User: What is the target, and where does this minibinder sit on it?

Target: MKLKPLGIGSAFNSQEYGNNSWYFLKNNKIFIIDCGSTVFNTFKEKGLDKYESVNVIITHLHTDHIGSLGTLIEYLFYVKGLKPDIITDIHLKKIYVHY

Starting binder: SLQALIRAGDNAGAFEFLVALANGTHPEAARYRAYYDDDDLSDEDFDEELELIVDIKRALHDGRSPVSLFERYADFLRRVARKHQ

The two are predicted to dock like this:
């Protein structure tokens, strides 16, 4: 799996390195792992809003993992006309394509 | 090495080392890079890798030891590399 960083920080150094977040591409879909407070701005800066299928995997329901999730969802819905999939239980959801 | 990072307690470094191996960006990762460049990872192996990544991130956040998960991810990468020799 080719993970690309959206942030490599921890809860204590996110100002310098961004909140810990990664993304990967599968079948022309983008999968984002965690969406902390710095992640939305980095997502836009990298032009990742070009993808029409956005999937967000949340590992933990704390601010350093969801702090910009609401902003991302509102942006995708109102600006891009997209409804992202939010995945909070990866063990119950297969993400490889059955399509 | 992965074991040196584990012994030092450098959990962020150990995870980044494994990600670099999987990406083919580490000097030791030439075999793994060829596999991922060919996009031949089975759907089951892809889901296994993703579950390992998510479980590692959860362990790091919760302050739980990720060491067994690091070892499982290293074993996964070696197993996947052997499939495509």
């Amino acid at each position: 799996m080719k993970l690309k960083p959206l942030g490599i920080g921890s809860a204590f150094n996110s100002q310098e390195y961004g909140n810990n977040s990664w993304y990967f591409l599968k079948n022309n879909k983008i999968f984002i792992i965690d969406c902390g407070s710095t992640v939305f701005n980095t997502f836009k800066e990298k032009g990742l809003d070009k993808y029409e299928s956005v999937n967000v995997i949340i590992t933990h329901l704390h601010t350093d993992h969801i702090g910009s999730l609401g902003t991302l969802i509102e942006y995708l819905f109102y600006v891009k006309g997209l409804k992202p999939d939010i995945i909070t239980d990866i063990h119950l959801k297969k993400i490889y394509v059955h399509y | 090495s992965l074991q040196a990072l584990i012994r030092a307690g450098d959990n962020a470094g150990a995870f980044e080392f494994l990600v670099a191996l999987a990406n083919g960006t580490h000097p030791e990762a030439a075999r793994y890079r060829a596999y991922y460049d060919d996009d031949d990872l089975s759907d089951e192996d892809f889901d296994e890798e993703l579950e390992l990544i998510v479980d590692i991130k959860r362990a790091l956040h919760d302050g739980r030891s990720p060491v067994s998960l690091f070892e499982r991810y290293a074993d996964f990468l070696r197993r996947v590399a052997r499939k495509h020799q």

Reply: The target is a metal-dependent hydrolase, possibly just one domain of it. Its site combines hydrophobic strand residues (Trp22, Phe24, Ile33, Ile57) with the N-terminal Met1 to Leu3 and loops bearing Asn20, Asp34, Thr59, His60, Ile90 and His91. The 85-residue binder meets it mainly through helices 2 and 4. However plausible, all structures and binding effects here are computed, not measured.

User: Each trial is compared with the template, the best design so far. How does the starting binder take p.Asp47Ser, p.Asp55Ala and p.Arg58Glu?

Reply: The combination is predicted to be damaging. All lie in helix 4. Ser47 gives up a marginal contact, and Ala55 cannot hydrogen-bond to target His91. Arg58 bonded to the backbone of target Thr59 and Thr88, whereas the shorter Glu58 engages target His60 and His91. Losing those backbone bonds may matter, but no substitution is isolated.

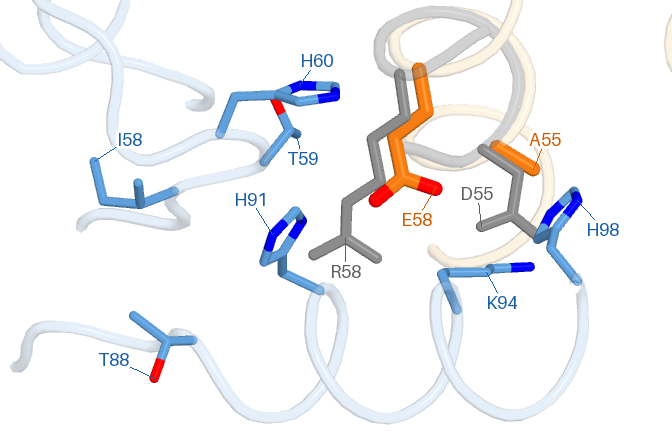
Close-up of p.Arg58Glu and p.Asp55Ala near target Thr59, His60, Thr88 and His91, with old side chains gray, new ones orange and target residues blue. Each close-up shows one of several predicted models, with close polar atoms joined by dashes; only those that persist from model to model count as bonds in the text.

User: What about p.Glu16Trp and p.Ala22Val in helix 2, with p.Tyr36His in a loop?

Reply: Together they are predicted to be damaging. Trp16 gains packing against target Ile8 and Trp22, and Val22 against target Met1 and Leu3. However, Tyr36 lay against target Met1 and Lys2 and bonded to the Met1 backbone, while the smaller His36 only grazes Met1. That loss could outweigh the gains.

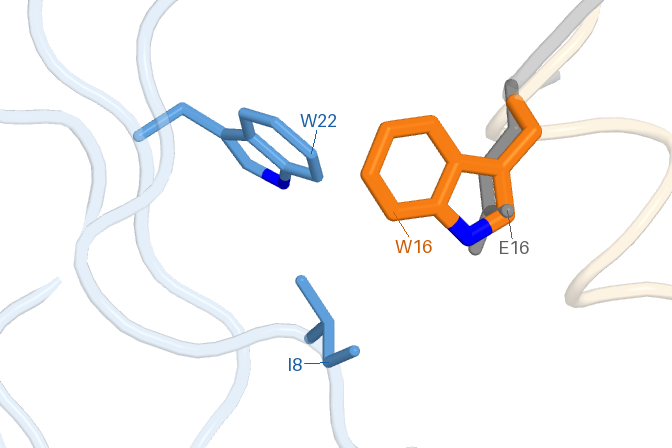
Close-up of p.Glu16Trp with target Ile8 and Trp22.

User: And p.Val19His, p.Leu41Phe and p.Asp43His?

Reply: This set is predicted to be severely damaging, leaving no reliable binding arrangement. In helix 2, Val19 rested on target Leu3 and Trp22, a greasy patch that may reject polar histidine. Loop residue Leu41 skimmed target Met1 and Lys26, and Asp43 in helix 4 touched target Tyr96. Any of the three could be responsible.

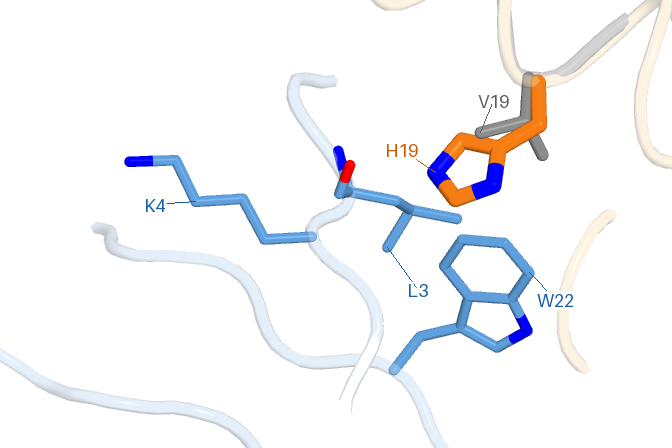
Close-up of p.Val19His near target Leu3 and Trp22, with the variant laid onto the template's pose.

User: What does p.Glu16Gln do alone?

Reply: The prediction is that it is damaging. Glu16 only brushed target Ile8; neutral Gln16 packs against it and target Tyr17. Meanwhile, binder Asp43 loses target Tyr96, and binder Leu50 loses target Met1 and Ile95. The local contacts do not explain the decline, though those distant losses might.

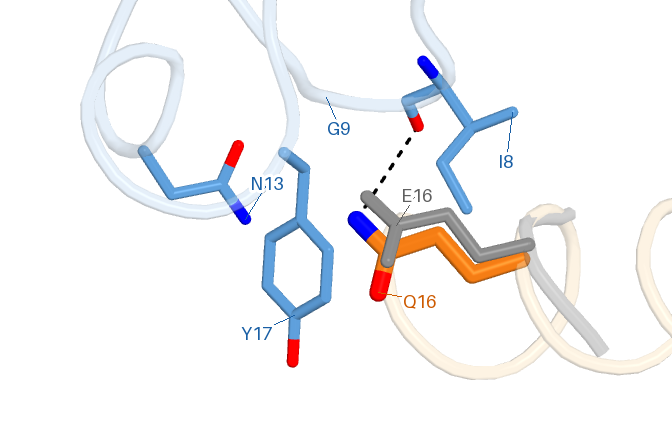
Close-up of p.Glu16Gln near target Ile8 and Tyr17, with the old binder laid onto the new pose.

User: How does p.Lys57Arg fare in helix 4?

Reply: It is predicted to be tolerated, with no real change. Like lysine, arginine forms a salt bridge with target Asp34, hydrogen-bonds to target Asn20 and lies along target Ile33 and Thr59. It adds a bond to the Asn20 backbone, but either long, positive side chain seems to serve. The template keeps lysine.

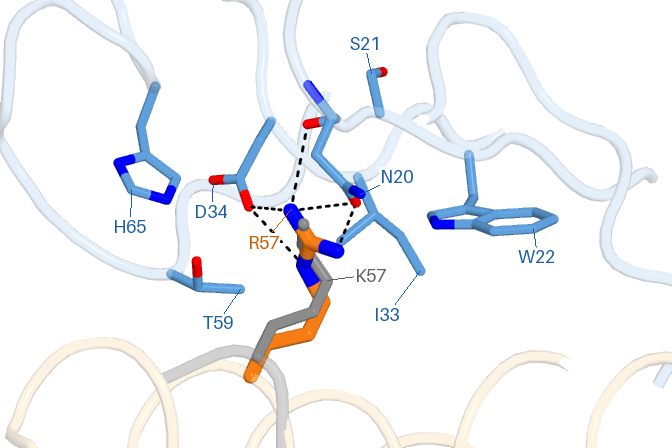
Close-up of p.Lys57Arg with target Asn20, Ile33, Asp34 and Thr59.

User: And p.Asp55Leu?

Reply: This substitution is predicted to be neutral. Leucine drops aspartate's hydrogen bond to target His91 and finds no lasting partner. Elsewhere, binder Asp38 gains contact with target Met1 and Lys2, while binder Leu50 loses some packing. The His91 bond appears dispensable here, or its loss is offset. Asp55 stays.

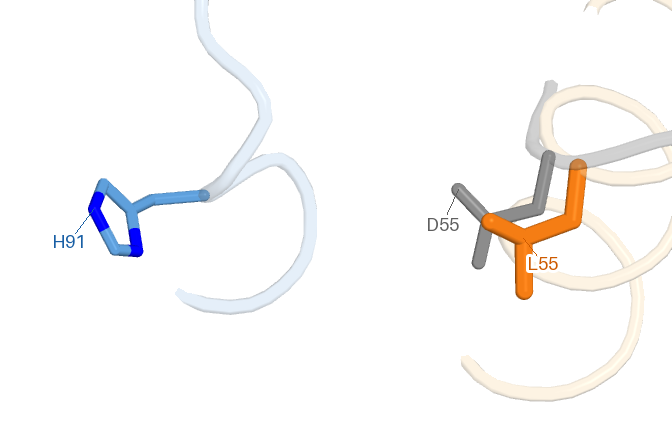
Close-up of p.Asp55Leu beside target His91.

User: What happens with p.Ala22Val by itself?

Reply: Valine here is predicted to be advantageous. Alanine scarcely reached target Met1, whereas the branched side chain nestles against both Met1 and Leu3, probably filling a hydrophobic gap beside helix 2. Neighboring binder Asn23 also gains a backbone hydrogen bond to target Lys2. Val22 enters the template, and its earlier setback likely came from the accompanying substitutions.

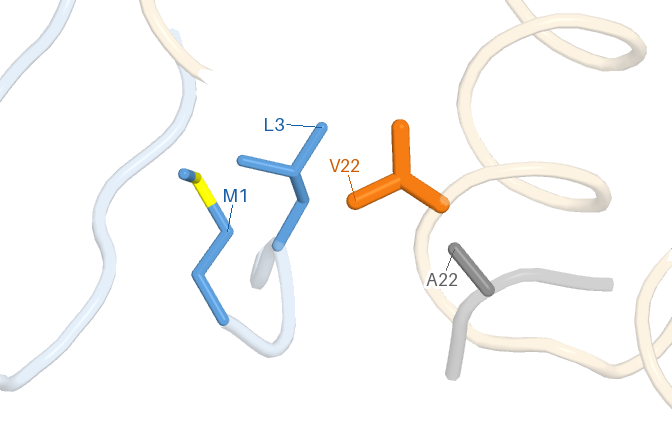
Close-up of p.Ala22Val with target Met1 and Leu3.

User: On that template, what about p.Asp62Glu?

Reply: It is predicted to be tolerated, without gain. Both acids at this helix 4 position touch and hydrogen-bond to target His60, so the extra methylene seems to offer little. The template is unchanged.

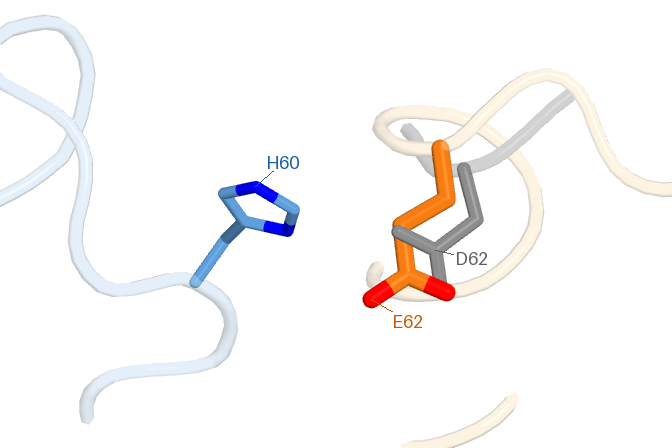
Close-up of p.Asp62Glu beside target His60.

User: What if p.Ile53Val, p.Lys57Arg and p.Asp62Glu come together in helix 4?

Reply: The trio is predicted to be advantageous, and all three join the template. Ile53 pressed against target Met1; the smaller Val53 only skims target Leu3 and Ile33. Arg57 preserves the bridge to target Asp34, while Glu62 retains little contact with target His60. Binder Ala12, Glu16 and Val19 gain packing on target Ser10, Trp22 and Leu3, respectively. Trimming position 53 may let helix 2 settle closer, but that substitution is not tested alone.

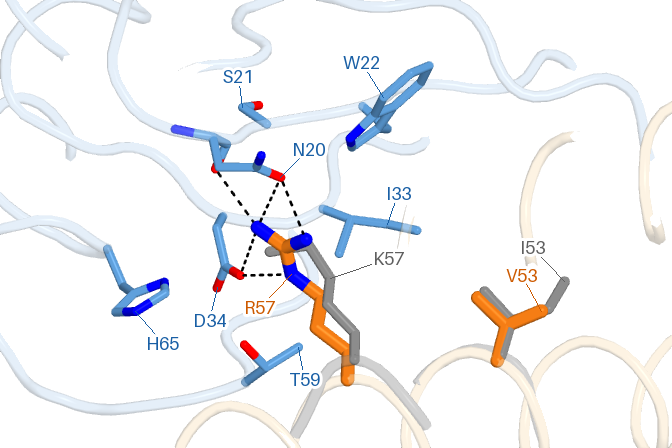
Close-up of p.Lys57Arg and p.Ile53Val with target Asn20, Trp22, Ile33 and Asp34.

User: Then p.Ala34Val, p.Arg57Lys and p.Leu60Ile?

Reply: These are predicted to be damaging overall. Binder positions 34, in helix 3, and 60, in helix 4, make no persistent target contact before or after, and Lys57 keeps the salt bridge. Binder Ala12 and Glu16 lose their recent packing. The added beta-branched residues, which helices tend to disfavor, might contribute, but the cause is unresolved.

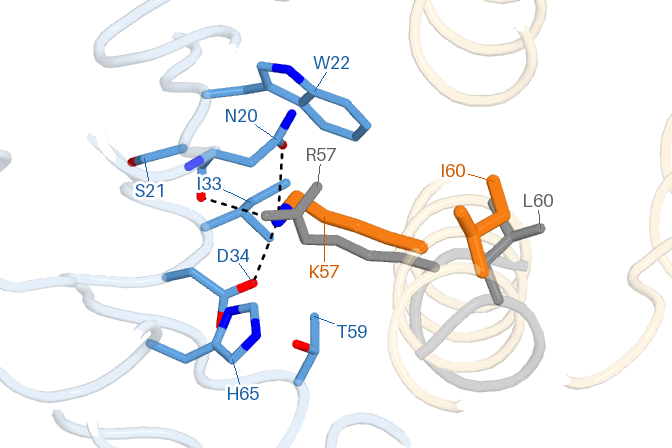
Close-up of p.Arg57Lys and p.Leu60Ile with target Asn20, Trp22, Ile33 and Asp34.

User: What does p.Leu50Met do?

Reply: Methionine is predicted to be damaging. From helix 4, Leu50 sits among target Met1, Phe24, Ile57 and Ile90. Met50 keeps the last three but trades Met1 for target Phe31. Compact, branched leucine probably fits this hydrophobic cluster better than a longer, flexible chain.

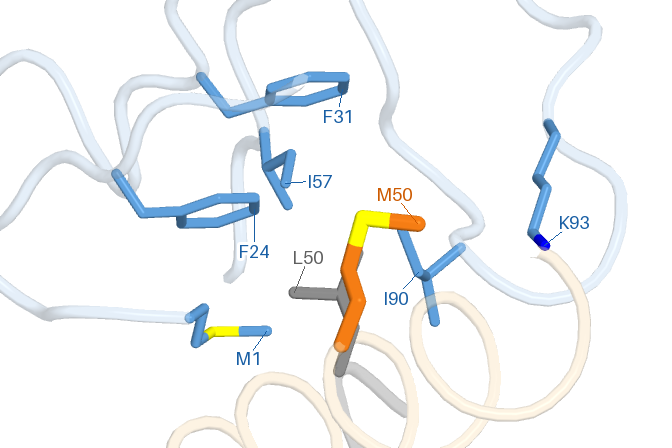
Close-up of p.Leu50Met with target Met1, Phe24, Phe31, Ile57 and Ile90.

User: And p.Phe46Tyr, p.Leu50Tyr and p.Asp55Phe?

Reply: They are predicted to be heavily damaging, and no dependable model of the complex emerges. Phe46 lay against target Met1, Phe24 and Lys26, beside binder Leu50, while Asp55 bonded to target His91. Extra bulk and hydroxyl groups could disrupt the hydrophobic cluster, though individual effects cannot be separated.

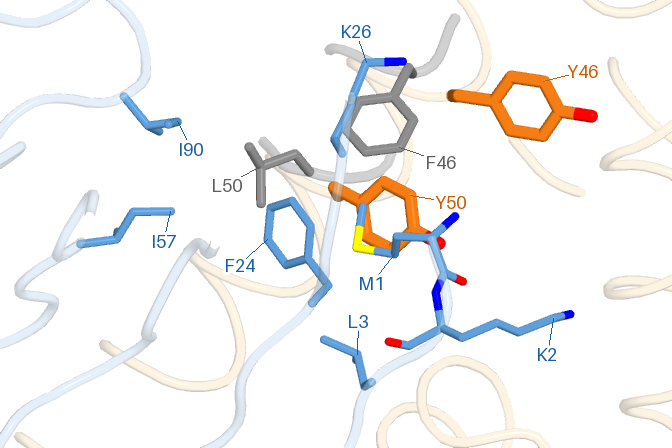
Close-up of p.Leu50Tyr and p.Phe46Tyr near target Met1, Phe24 and Ile57, with the variant laid onto the template's pose.

User: How about p.Glu16Arg, p.Asp55Asn and p.Glu62Asp?

Reply: A strongly damaging effect is predicted. Arg16 abandons glutamate's packing on target Trp22, and Asn55 exchanges the bond to target His91 for contact with target Leu92. Asp62 regains a bond to target His60. Since earlier changes at binder positions 55 and 62 were tolerated, the charge reversal at 16 is a reasonable but unproven suspect.

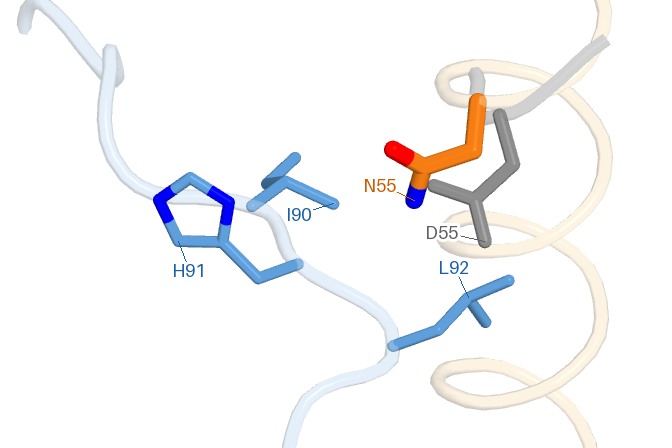
Close-up of p.Asp55Asn with target Ile90, His91 and Leu92.

User: What about p.Arg57Gln?

Reply: Even alone, it is predicted to be severely damaging. Glutamine still hydrogen-bonds to target Asn20 and Asp34, but loses the salt bridge, the Asn20 backbone bond and the packing along target Ile33 and Thr59. Given that lysine and arginine were interchangeable earlier, positive charge and reach appear to be what count.

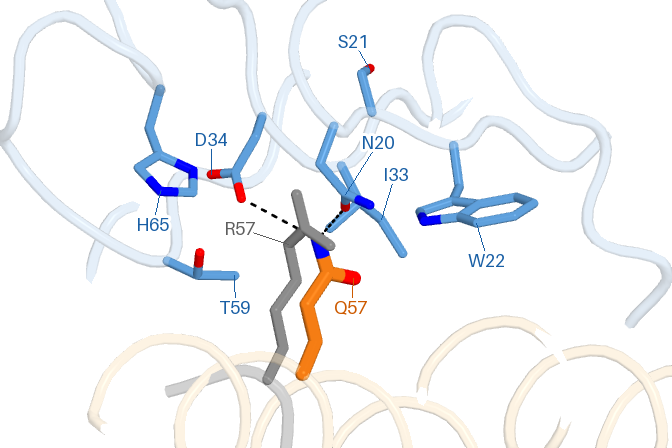
Close-up of p.Arg57Gln with target Asn20, Ile33, Asp34 and Thr59.

User: And p.Glu16Ala, p.Phe46Met and p.Glu51Gln?

Reply: This grouping is predicted to be highly damaging. Ala16 no longer reaches target Trp22. Met46 keeps phenylalanine's partners but lacks its flat aromatic face. In helix 4, Gln51 retains target Ile90 yet loses His91, and binder Asp55 also loses its bond to that histidine. The cost may be shared.

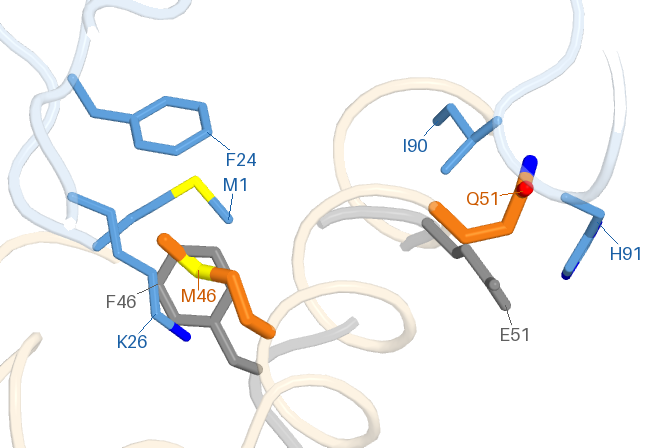
Close-up of p.Phe46Met and p.Glu51Gln with target Met1, Phe24, Lys26, Ile90 and His91.

User: What follows from p.Val22Ala, p.Glu51Arg and p.Val53Ile?

Reply: The result is predicted to be very damaging. Ala22 surrenders valine's packing on target Met1 and Leu3, which the larger Ile53 now contacts. Arg51 keeps glutamate's partners and adds bonds to the backbone of target Ile90 and Lys93. Those additions do not rescue the design, plausibly because two substitutions from advantageous trials are undone.

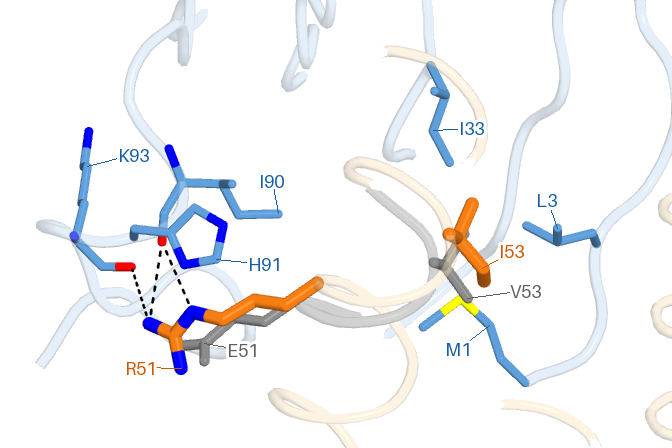
Close-up of p.Glu51Arg and p.Val53Ile with target Met1, Leu3, Ile90 and Lys93.

User: And p.Glu62Pro?

Reply: Proline is predicted to be strongly damaging. Glu62 only grazed target His60, and Pro62 meets target Phe12 instead. Binder Glu51, Arg58 and His61 lose contacts with target Ile90, Ile58 and His65, respectively. Proline lacks a backbone amide hydrogen and may distort helix 4, which would explain why it fares worse than either acid.

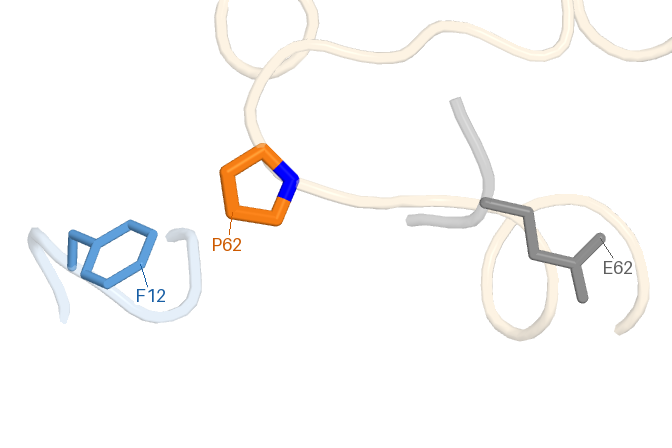
Close-up of p.Glu62Pro near target Phe12, with the old binder laid onto the new pose.

User: Which design is best overall?

Reply: The template carrying p.Ala22Val, p.Ile53Val, p.Lys57Arg and p.Asp62Glu. It is predicted to be far better than the start, with a confidently modelled interface.

Final binder: SLQALIRAGDNAGAFEFLVALVNGTHPEAARYRAYYDDDDLSDEDFDEELELVVDIRRALHEGRSPVSLFERYADFLRRVARKHQ

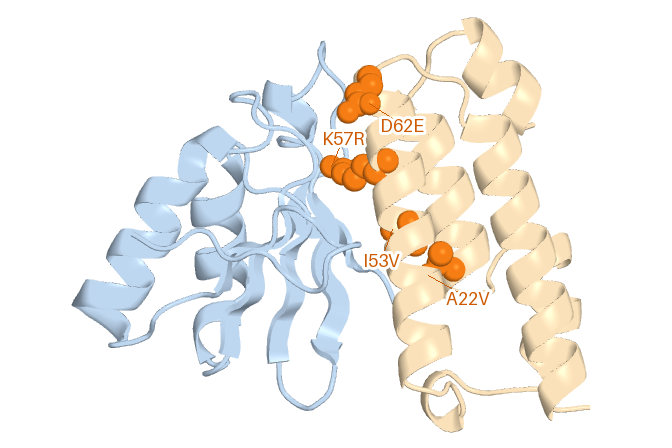
The whole final complex, with the target pale blue, the binder pale orange and side chains that differ from the start as orange spheres.

User: So what does this target want from a binder?

Reply: The predictions favor snug hydrophobic packing beside a charged anchor. Binder Val19 and Val22 cover the target's Met1, Leu3 and Trp22 patch, while binder Phe46 and Leu50 meet the cluster around target Phe24. Binder position 57 needs a long, positive side chain facing target Asp34. Binder Asn23 and Arg58 supply hydrogen bonds to the target backbone, though neither is tested alone. Valine at binder position 53 is favored in combination with Arg57 and Glu62, and glutamate remains the safest choice at 16.

On the binder, the predictions argue against glutamine at 16 or 57, methionine at 50 and proline at 62. Histidine at 19 and tyrosines at 46 and 50 are suspect, on evidence from combined substitutions only. Added contacts alone are a poor guide: the favored designs preserve the close fit and the salt bridge together.